Mutating an antibody Fv against a peroxiredoxin

The target is a thioredoxin-dependent peroxiredoxin from Micrococcaceae.

Target sequence: MGSLIPAVSLPNQFGEPVSLEGIGAARAFVVFYPFAFSRVCTGELAALERMRPTLEASGVSLHGISVDHKHALRAYATEQGIGFDLLADFWPHGEVARAFGCFDEDHGRALRSTFLLAGGEVVDHFSSGIGEPRSGQDYLDAVARLSP

Starting Fv, with each chain numbered sequentially: VH: DVQLQESGPSLVKPSQTLSLTCSVTGDSITSGSWSWIRKFPGNRLEYMGYVGRRGFKFYNPSLKSRISITRDTSKNQYYLDLNSVTTEDTATYYCANLKLDYWGQGTLVTVSA VL: DIVLTQSPATLSVTPGNSVSLSCRASQSTFPYIHWYQQKSHESPRLLIKANSERLSGIPSRFSGSGSGTDFTLSINSVETEDFGMYFCQQRNVLLATFGGGTKLEIK

Modelled complex:
């Protein structure tokens, strides 16, 4: 209970509960994005899937979070070949995005914010505008700052 | 045991920068994450922000353009700079670890012409 | 952001009696509340973390309970050393928020 990460679980695209506190105790990216199937989100998540083996070799897991329901996320992951967890912040709608300070109340969706979690706290954060993809280099730079 | 001690001026004039130092003993500053908190007259507590183990910085949005938290690992100290202060910034300022279970004794800073 | 509402603002009690202090959160996303005591001219002291986990050295007359949005700090058989301010705090990913406090004073 010394974690600063919310003690909540979200279902992944398979309906399996994923503990945010649990992944935050290790080393994990939490990648907020507005909606499945949008062009910008799809491009970003595809790039992250290509990077996933490199990040996982460095001990960092990937978790996407949007307000989409788990069934939509399952179809999305299958269509796009995404092998990392997509977590459904569907109900209460966007409540985890609010907890991270990255929920857009006017449009009912997450902003493009990425958090690097380690040791029960946020150790890096970066974001982009709603129409701008986050850079793959930003993920690599955050991991480089994390290493001893 | 970790100990934290605030130091700095007790009086600052409006429009100036409030600058405080927190000295950390009993642990390396790079092994933890370190916060600033203030208590206004009337007992309202406000979390101001933190600097993380690896240099990540978070600032309360209410202070975003005015606040800077930095550290000096060679002195085992971290710092608060709050720019463009007004009398509404009069408060007791505390340093603390990120988990808020170790606190300094607090230092009253009065902003007055 | 999460708003923490503490009630009552002031609670007058005769030593030896028991009291309960209330903290209500505006949302249930962060179900863990931490409780602090602050006496005059002292820094805040963490009493209870994560709703009910009493820190080492805190007297057993202090206990915490609650879940969801409603949380309570209970003090059984209040002692004169217990008078002062009590704050609840929710731990957030980035931003910590505090309740407005309850002043516990002698009746």

All structures and outcomes described here are computed predictions, and none has been measured.

Does light-chain p.Pro31Lys + p.Leu94Arg disrupt association with the target? In the starting design, Pro31 has no steady target contact, while Leu94 rests against target Phe115 and Val122.

Result: Yes, predicted association is weaker, and the starting design is kept. The variant cannot be placed on the target with confidence, so its contacts are unknown. A charged arginine probably suits that hydrophobic patch poorly, though its effect cannot be separated from the lysine's.

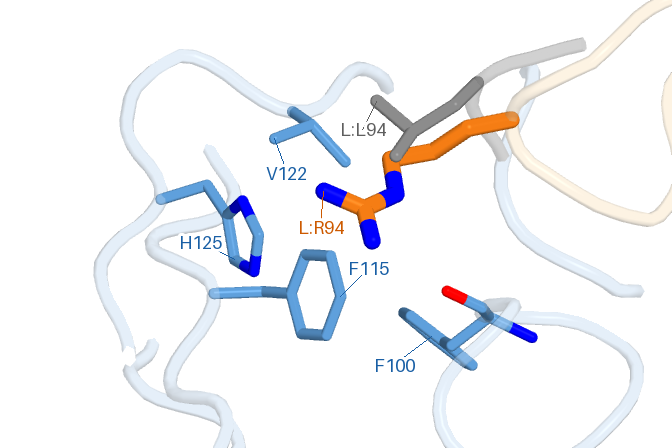
Light-chain p.Leu94Arg is overlaid on the earlier pose near target Phe115 and Val122, with the old side chain gray, the new one orange and target residues blue. In every panel, a dashed line is a polar contact in that particular model; the description keeps to bonds found in a majority of the models.

Is binding gained or reduced with heavy-chain p.Tyr50Ile + p.Leu98Phe + light-chain p.Ala50Lys? Tyr50 hydrogen-bonds to the backbone of target Val122, Leu98 touches target Leu4 and Glu121, and Ala50 has no regular partner on the target.

Result: Predicted binding is reduced, and the mutations are dropped. Again no reliable pose emerges. Isoleucine lacks the hydroxyl that makes the tyrosine's hydrogen bond, which may contribute, but any of the three could be responsible.

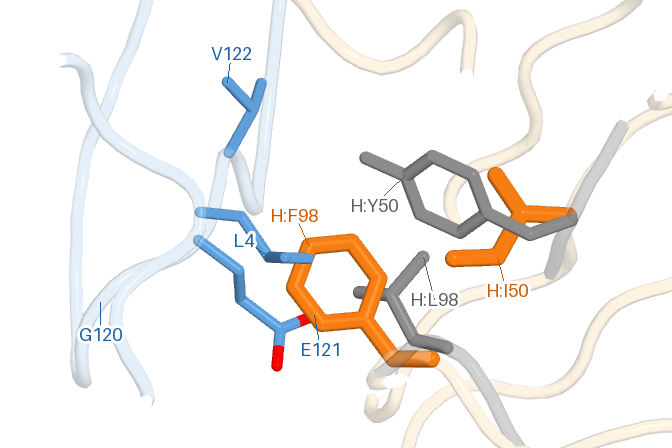
Heavy-chain p.Tyr50Ile + p.Leu98Phe is overlaid on the earlier pose near target Leu4, Glu121 and Val122.

How does light-chain p.Phe30Ile + p.Pro31Leu bind compared with the best design so far? Phe30 lies against target Pro6 and Ala99, and its CDR-L1 neighbour Pro31 makes no lasting contact.

Result: It is predicted to bind far more tightly, and both mutations are carried forward. Ile30 keeps the old partners and adds target Val8 and Glu95, Leu31 reaches target Ala99, and light-chain Val93 picks up target Ile5. Branched aliphatic side chains seem to fit this largely nonpolar surface better, although the credit belongs to the pair.

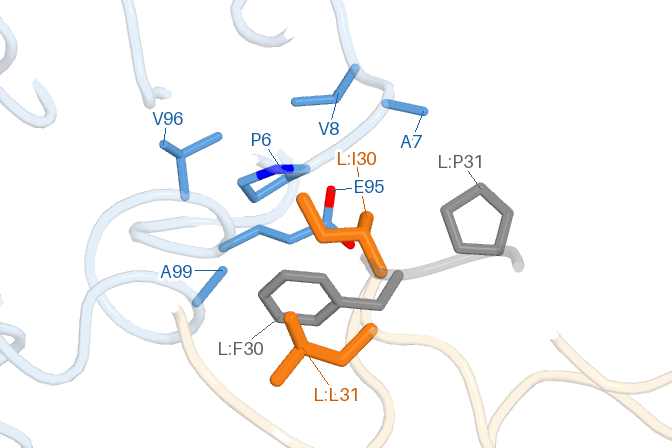
Light-chain p.Phe30Ile + p.Pro31Leu is shown with target Pro6, Val8, Glu95 and Ala99.

Is heavy-chain p.Leu98Met something I'd regret ordering, binding-wise? Leu98, in CDR-H3, sits against target Leu4 and Glu121.

Result: Probably; computed binding gets worse, so leucine stays. Methionine still touches Leu4 but loses Glu121. Light-chain Arg91 also loses target Leu4, while light-chain Val93 gains target Pro6. Leucine's compact branch may fill this space better than a long, flexible side chain.

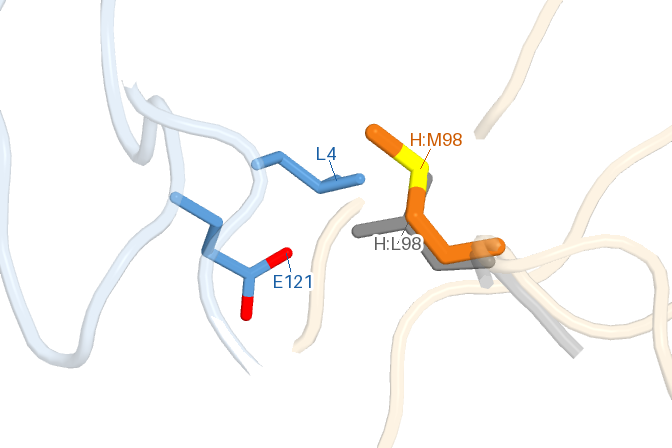
Heavy-chain p.Leu98Met is shown with target Leu4 and Glu121.

Does heavy-chain p.Arg53Lys + p.Arg54His + p.Lys99Tyr disrupt association? Arg53 leans on target Glu121 and forms a salt bridge with it, Arg54 touches target Leu146, and Lys99 hydrogen-bonds to the backbone of target Gly2.

Result: No, predicted association is promoted, and this becomes the best design so far. Lys53 keeps the salt bridge, His54 touches target Val123 as well as Leu146, and Tyr99 keeps the Gly2 bond while lying along target Met1 to Leu4. Light-chain Thr29 and Tyr32 gain hydrogen bonds to the target backbone at Glu95 and Ala7, respectively, though some light-chain contact with target Ala99 and Ile5 goes. Broader heavy-chain packing may explain the gain, but no single mutation is isolated.

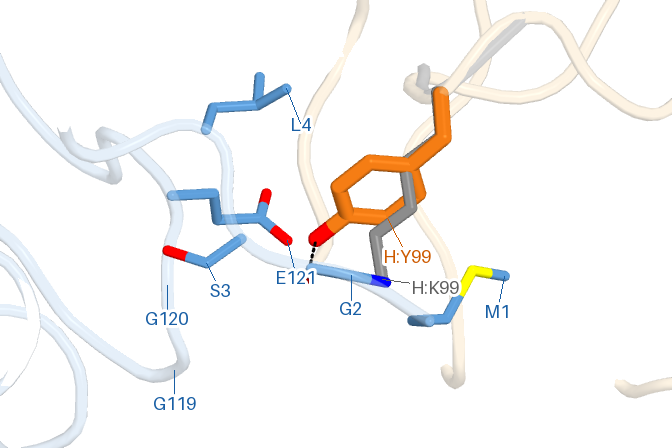
Heavy-chain p.Lys99Tyr is shown with target Met1, Gly2, Ser3 and Leu4.

Is binding gained or reduced with heavy-chain p.Ile29Val? Ile29, in CDR-H1, has no steady contact with the target.

Result: Neither; predicted binding is about the same, and isoleucine is retained. Valine also stays clear of the target, which probably explains why this small trim is tolerated. Light-chain Asn92 loses contact with target Phe100 at no evident cost.

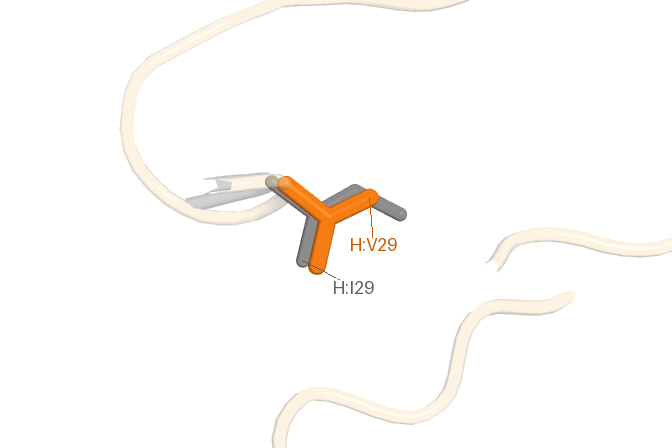
Heavy-chain p.Ile29Val is shown with no target residue close enough to draw.

How does heavy-chain p.Tyr99Ser bind compared with the best design so far? Tyr99, in CDR-H3, covers target Met1 to Leu4 and hydrogen-bonds to the Gly2 backbone.

Result: It is modelled to bind about as well, and tyrosine stays. Serine only grazes Gly2. Light-chain Tyr32 gains packing against target Ala7, and light-chain Asn92 loses target Phe100. The contacts of Tyr99 appear to be worth little, perhaps because a chain end is mobile, so the earlier gain may owe more to heavy-chain positions 53 and 54.

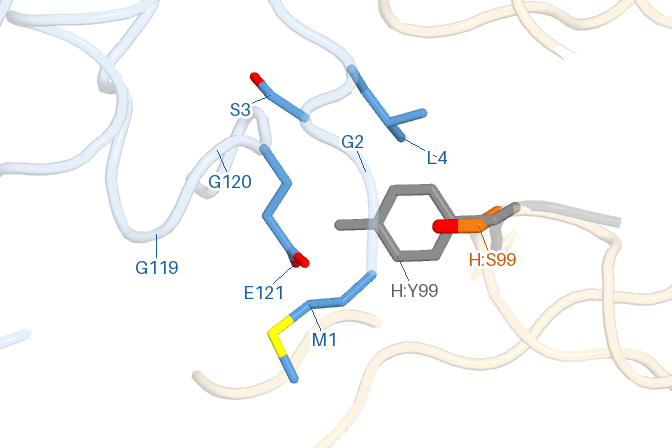
Heavy-chain p.Tyr99Ser is shown with target Met1, Gly2, Ser3 and Leu4.

Would I regret ordering heavy-chain p.Phe56Asn? The Phe56 ring, in CDR-H2, lies along the target strand from Val122 to His125.

Result: Probably; binding is expected to worsen, so phenylalanine is kept. Asparagine hydrogen-bonds to the backbone of target Val122 and Val123 but packs only against Val123. Among other shifts, heavy-chain His54 loses target Leu146. The new bonds, which must compete with water, apparently do not repay the loss of a broad nonpolar face.

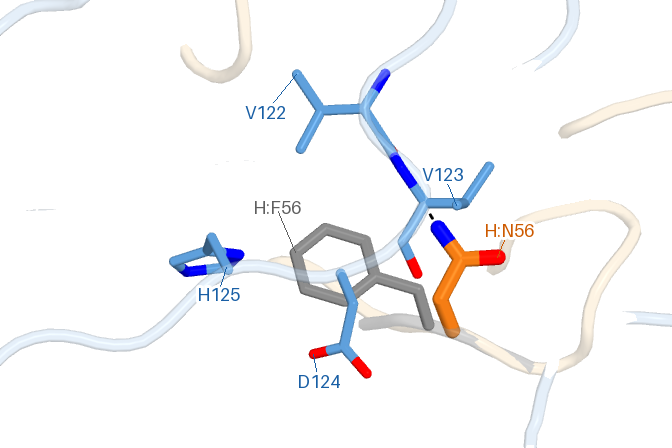
Heavy-chain p.Phe56Asn is shown with target Val122 to His125.

Does light-chain p.Ser28Gly disrupt association? Ser28, in CDR-L1, only brushes target Arg98.

Result: Yes, modelled association is weaker, and serine remains. Glycine has no steady target contact. Light-chain Thr29 and Tyr32 lose their hydrogen bonds to the target, light-chain Asn92 loses target Phe100, and light-chain His34 gains target Met1. Glycine may loosen the loop, since the serine's own faint contact hardly explains the result.

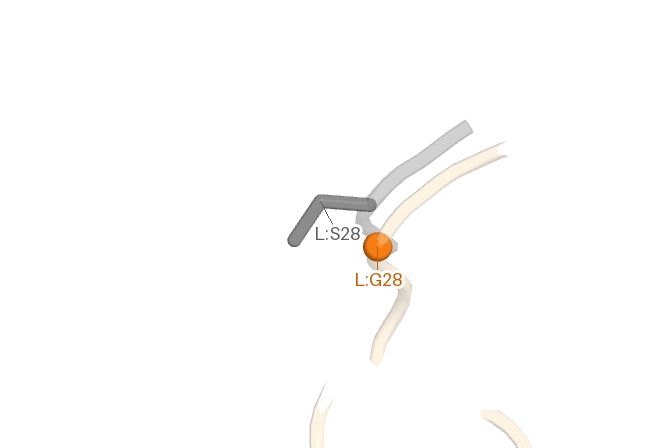
Light-chain p.Ser28Gly is shown with no target residue close enough to draw.

Is binding gained or reduced with heavy-chain p.His54Thr + light-chain p.Tyr32Met + p.Val93Tyr? His54 touches target Val123 and Leu146, Tyr32 bonds to the backbone of target Ala7, and Val93 nestles against target Phe100, Phe115 and Val122.

Result: Predicted binding is greatly reduced, and none of these is kept. Thr54 loses Leu146, and Met32 makes no stable contact. Tyr93 adds target Ile5, Pro6 and Ala99 but leaves Phe115, while neighbouring light-chain Asn92 loses target Phe100 and Gly101. The bulky ring may displace CDR-L3, although the other mutations could share the blame.

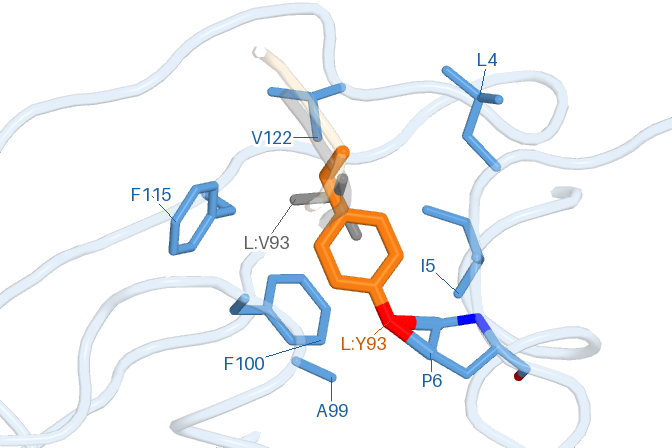
Light-chain p.Val93Tyr is shown with target Ile5, Pro6, Ala99, Phe100, Phe115 and Val122.

How does light-chain p.Asn92His bind compared with the best design so far? Asn92, in CDR-L3, rests on target Phe100 and Gly101 at the end of a helix.

Result: It is predicted to bind more weakly, so asparagine stays. Histidine instead touches target Ala99 and hydrogen-bonds to the backbone of target Arg98. Light-chain Val93 trades target Phe115 for Pro6, and the hydrogen bonds from light-chain Thr29 and Tyr32 disappear. The larger side chain plausibly shifts CDR-L3 on its hydrophobic patch.

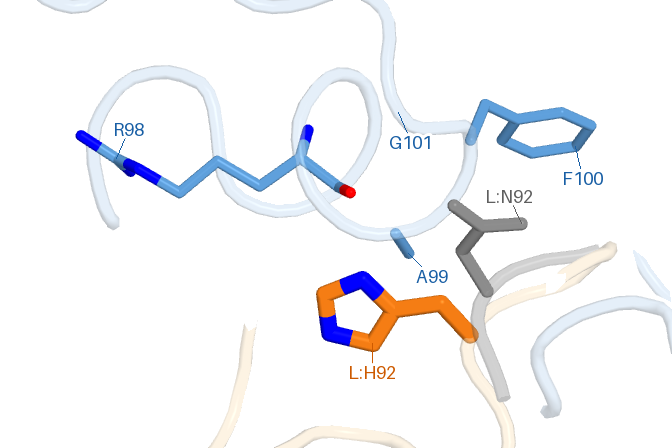
Light-chain p.Asn92His is shown with target Arg98 to Gly101.

Would I regret ordering heavy-chain p.Gly52Arg + p.Lys53Arg + light-chain p.Tyr32Lys? Gly52 has no steady target contact, Lys53 forms a salt bridge with target Glu121, and Tyr32 bonds to the backbone of target Ala7.

Result: Probably; computed binding gets far worse, and the design is set aside. Both arginines pair with Glu121, and Arg52 also touches target Val122 and bonds to its backbone, while Lys32 finds no partner. Despite some new light-chain contacts, heavy-chain Ser33 and Tyr50 lose their bonds to Glu121 and Val122, and heavy-chain His54 loses target Leu146. Arginine in place of glycine may crowd out an existing network, though it is not tested alone.

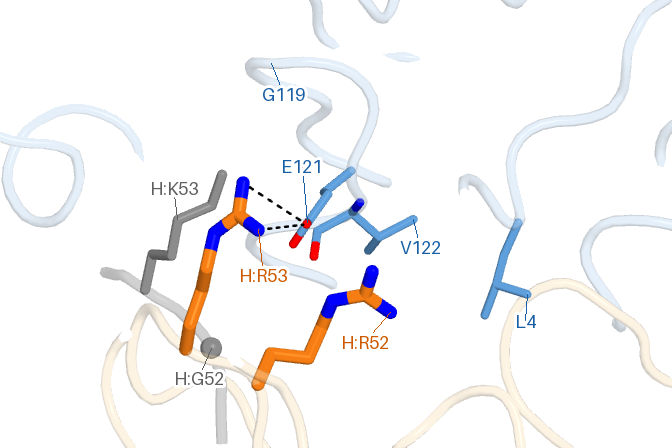
Heavy-chain p.Gly52Arg + p.Lys53Arg is shown with target Glu121 and Val122.

Does light-chain p.Tyr32Gly disrupt association? Tyr32, in CDR-L1, hydrogen-bonds to the backbone of target Ala7.

Result: No, predicted association is promoted, and the mutation is carried forward. Glycine makes no steady contact and light-chain Thr29 loses its bond to target Glu95, but light-chain Leu31 now reaches target Pro6. Removing the side chain may let the loop settle its hydrophobic residues more snugly. The two lost hydrogen bonds look dispensable, so they are doubtful explanations for the earlier setbacks.

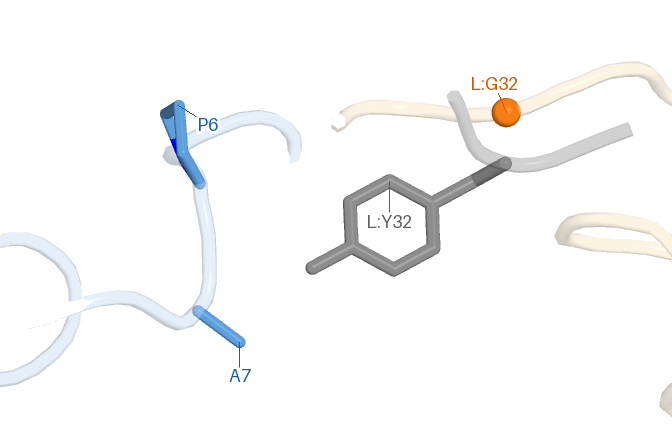
Light-chain p.Tyr32Gly is shown with target Pro6 and Ala7.

Is binding gained or reduced with heavy-chain p.Phe56Leu + p.Tyr99Ser + light-chain p.Gln27Glu? Phe56 spans target Val122 to His125, Tyr99 covers target Gly2 to Leu4 and bonds to the Gly2 backbone, and Gln27 skims target Glu105.

Result: Modelled binding is sharply reduced, and the best design so far stands. Leu56 touches the same strand residues, Ser99 retains only glancing contacts, and Glu27 puts a negative charge near Glu105. Heavy-chain Tyr50 and His54 lose hydrogen bonds to the target backbone at Val122 and Ser147. Since p.Tyr99Ser alone is tolerated in an earlier design, charge repulsion and the missing ring at position 56 are the likelier causes.

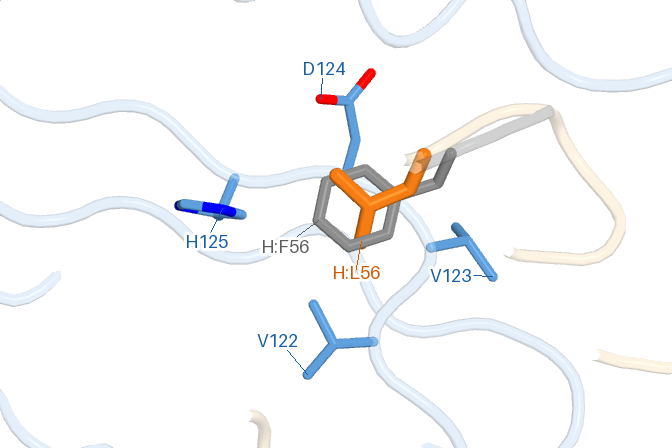
Heavy-chain p.Phe56Leu is shown with target Val122 to His125.

How does light-chain p.Leu94Phe bind compared with the best design so far? Leu94, in CDR-L3, fits against target Phe115 and Val122.

Result: It is expected to bind more weakly, and leucine is kept. Phenylalanine retains both partners and adds target Phe100, and other light-chain contacts grow. However, heavy-chain Tyr50 and His54 lose their bonds to the target backbone, and heavy-chain Phe56 loses target His125. The extra bulk may push CDR-H2 out of position.

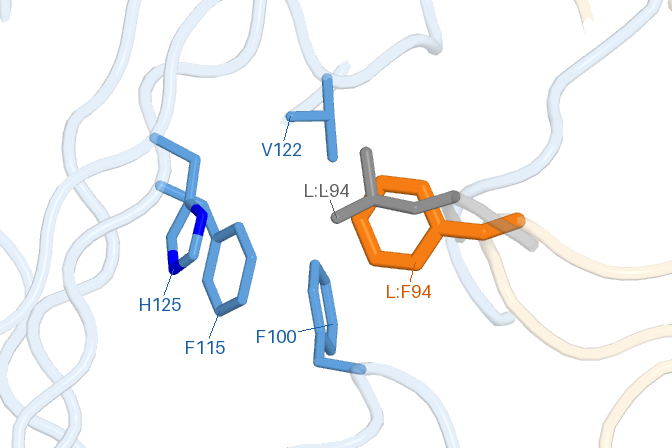
Light-chain p.Leu94Phe is shown with target Phe100, Phe115, Val122 and His125.

The best design overall carries heavy-chain p.Arg53Lys + p.Arg54His + p.Lys99Tyr and light-chain p.Phe30Ile + p.Pro31Leu + p.Tyr32Gly. It is predicted to bind far better than the start, with a confidently modelled interface.

Final sequence: VH: DVQLQESGPSLVKPSQTLSLTCSVTGDSITSGSWSWIRKFPGNRLEYMGYVGKHGFKFYNPSLKSRISITRDTSKNQYYLDLNSVTTEDTATYYCANLYLDYWGQGTLVTVSA VL: DIVLTQSPATLSVTPGNSVSLSCRASQSTILGIHWYQQKSHESPRLLIKANSERLSGIPSRFSGSGSGTDFTLSINSVETEDFGMYFCQQRNVLLATFGGGTKLEIK

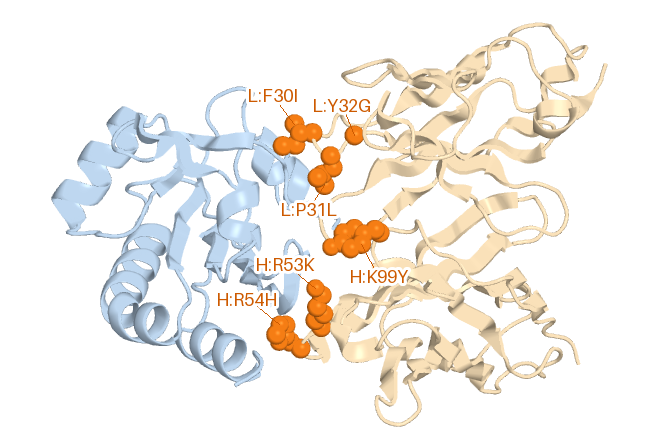
The final complex has the target in pale blue and the binder in pale orange, with side chains that differ from the start as orange spheres.

What does this target want from a binder? In the light chain, the predictions favor moderately sized aliphatic side chains: Ile30 and Leu31 around target Pro6 and Ala99, and Val93 and Leu94 on the patch formed by target Phe100, Phe115 and Val122. Nearby, they prefer asparagine to histidine at 92, glycine to tyrosine at 32, and serine to glycine at 28.

In the heavy chain, they favor aromatic Phe56 along target Val122 to His125, Leu98 against target Leu4 and Glu121, and His54 by target Val123, Leu146 and Ser147. The favored polar network joins Ser33 and positively charged Lys53 to target Glu121, and Tyr50 to the target Val122 backbone. Position 99 accepts either tyrosine or serine.

The predictions discourage extra bulk in CDR-L3. Less certainly, because the evidence comes from combined mutations, they also discourage charge on the hydrophobic patch, a large residue at heavy-chain 52 and an acidic residue near target Glu105. Added contacts seem to help little when they displace the CDR-H2 and CDR-L3 contacts already in place.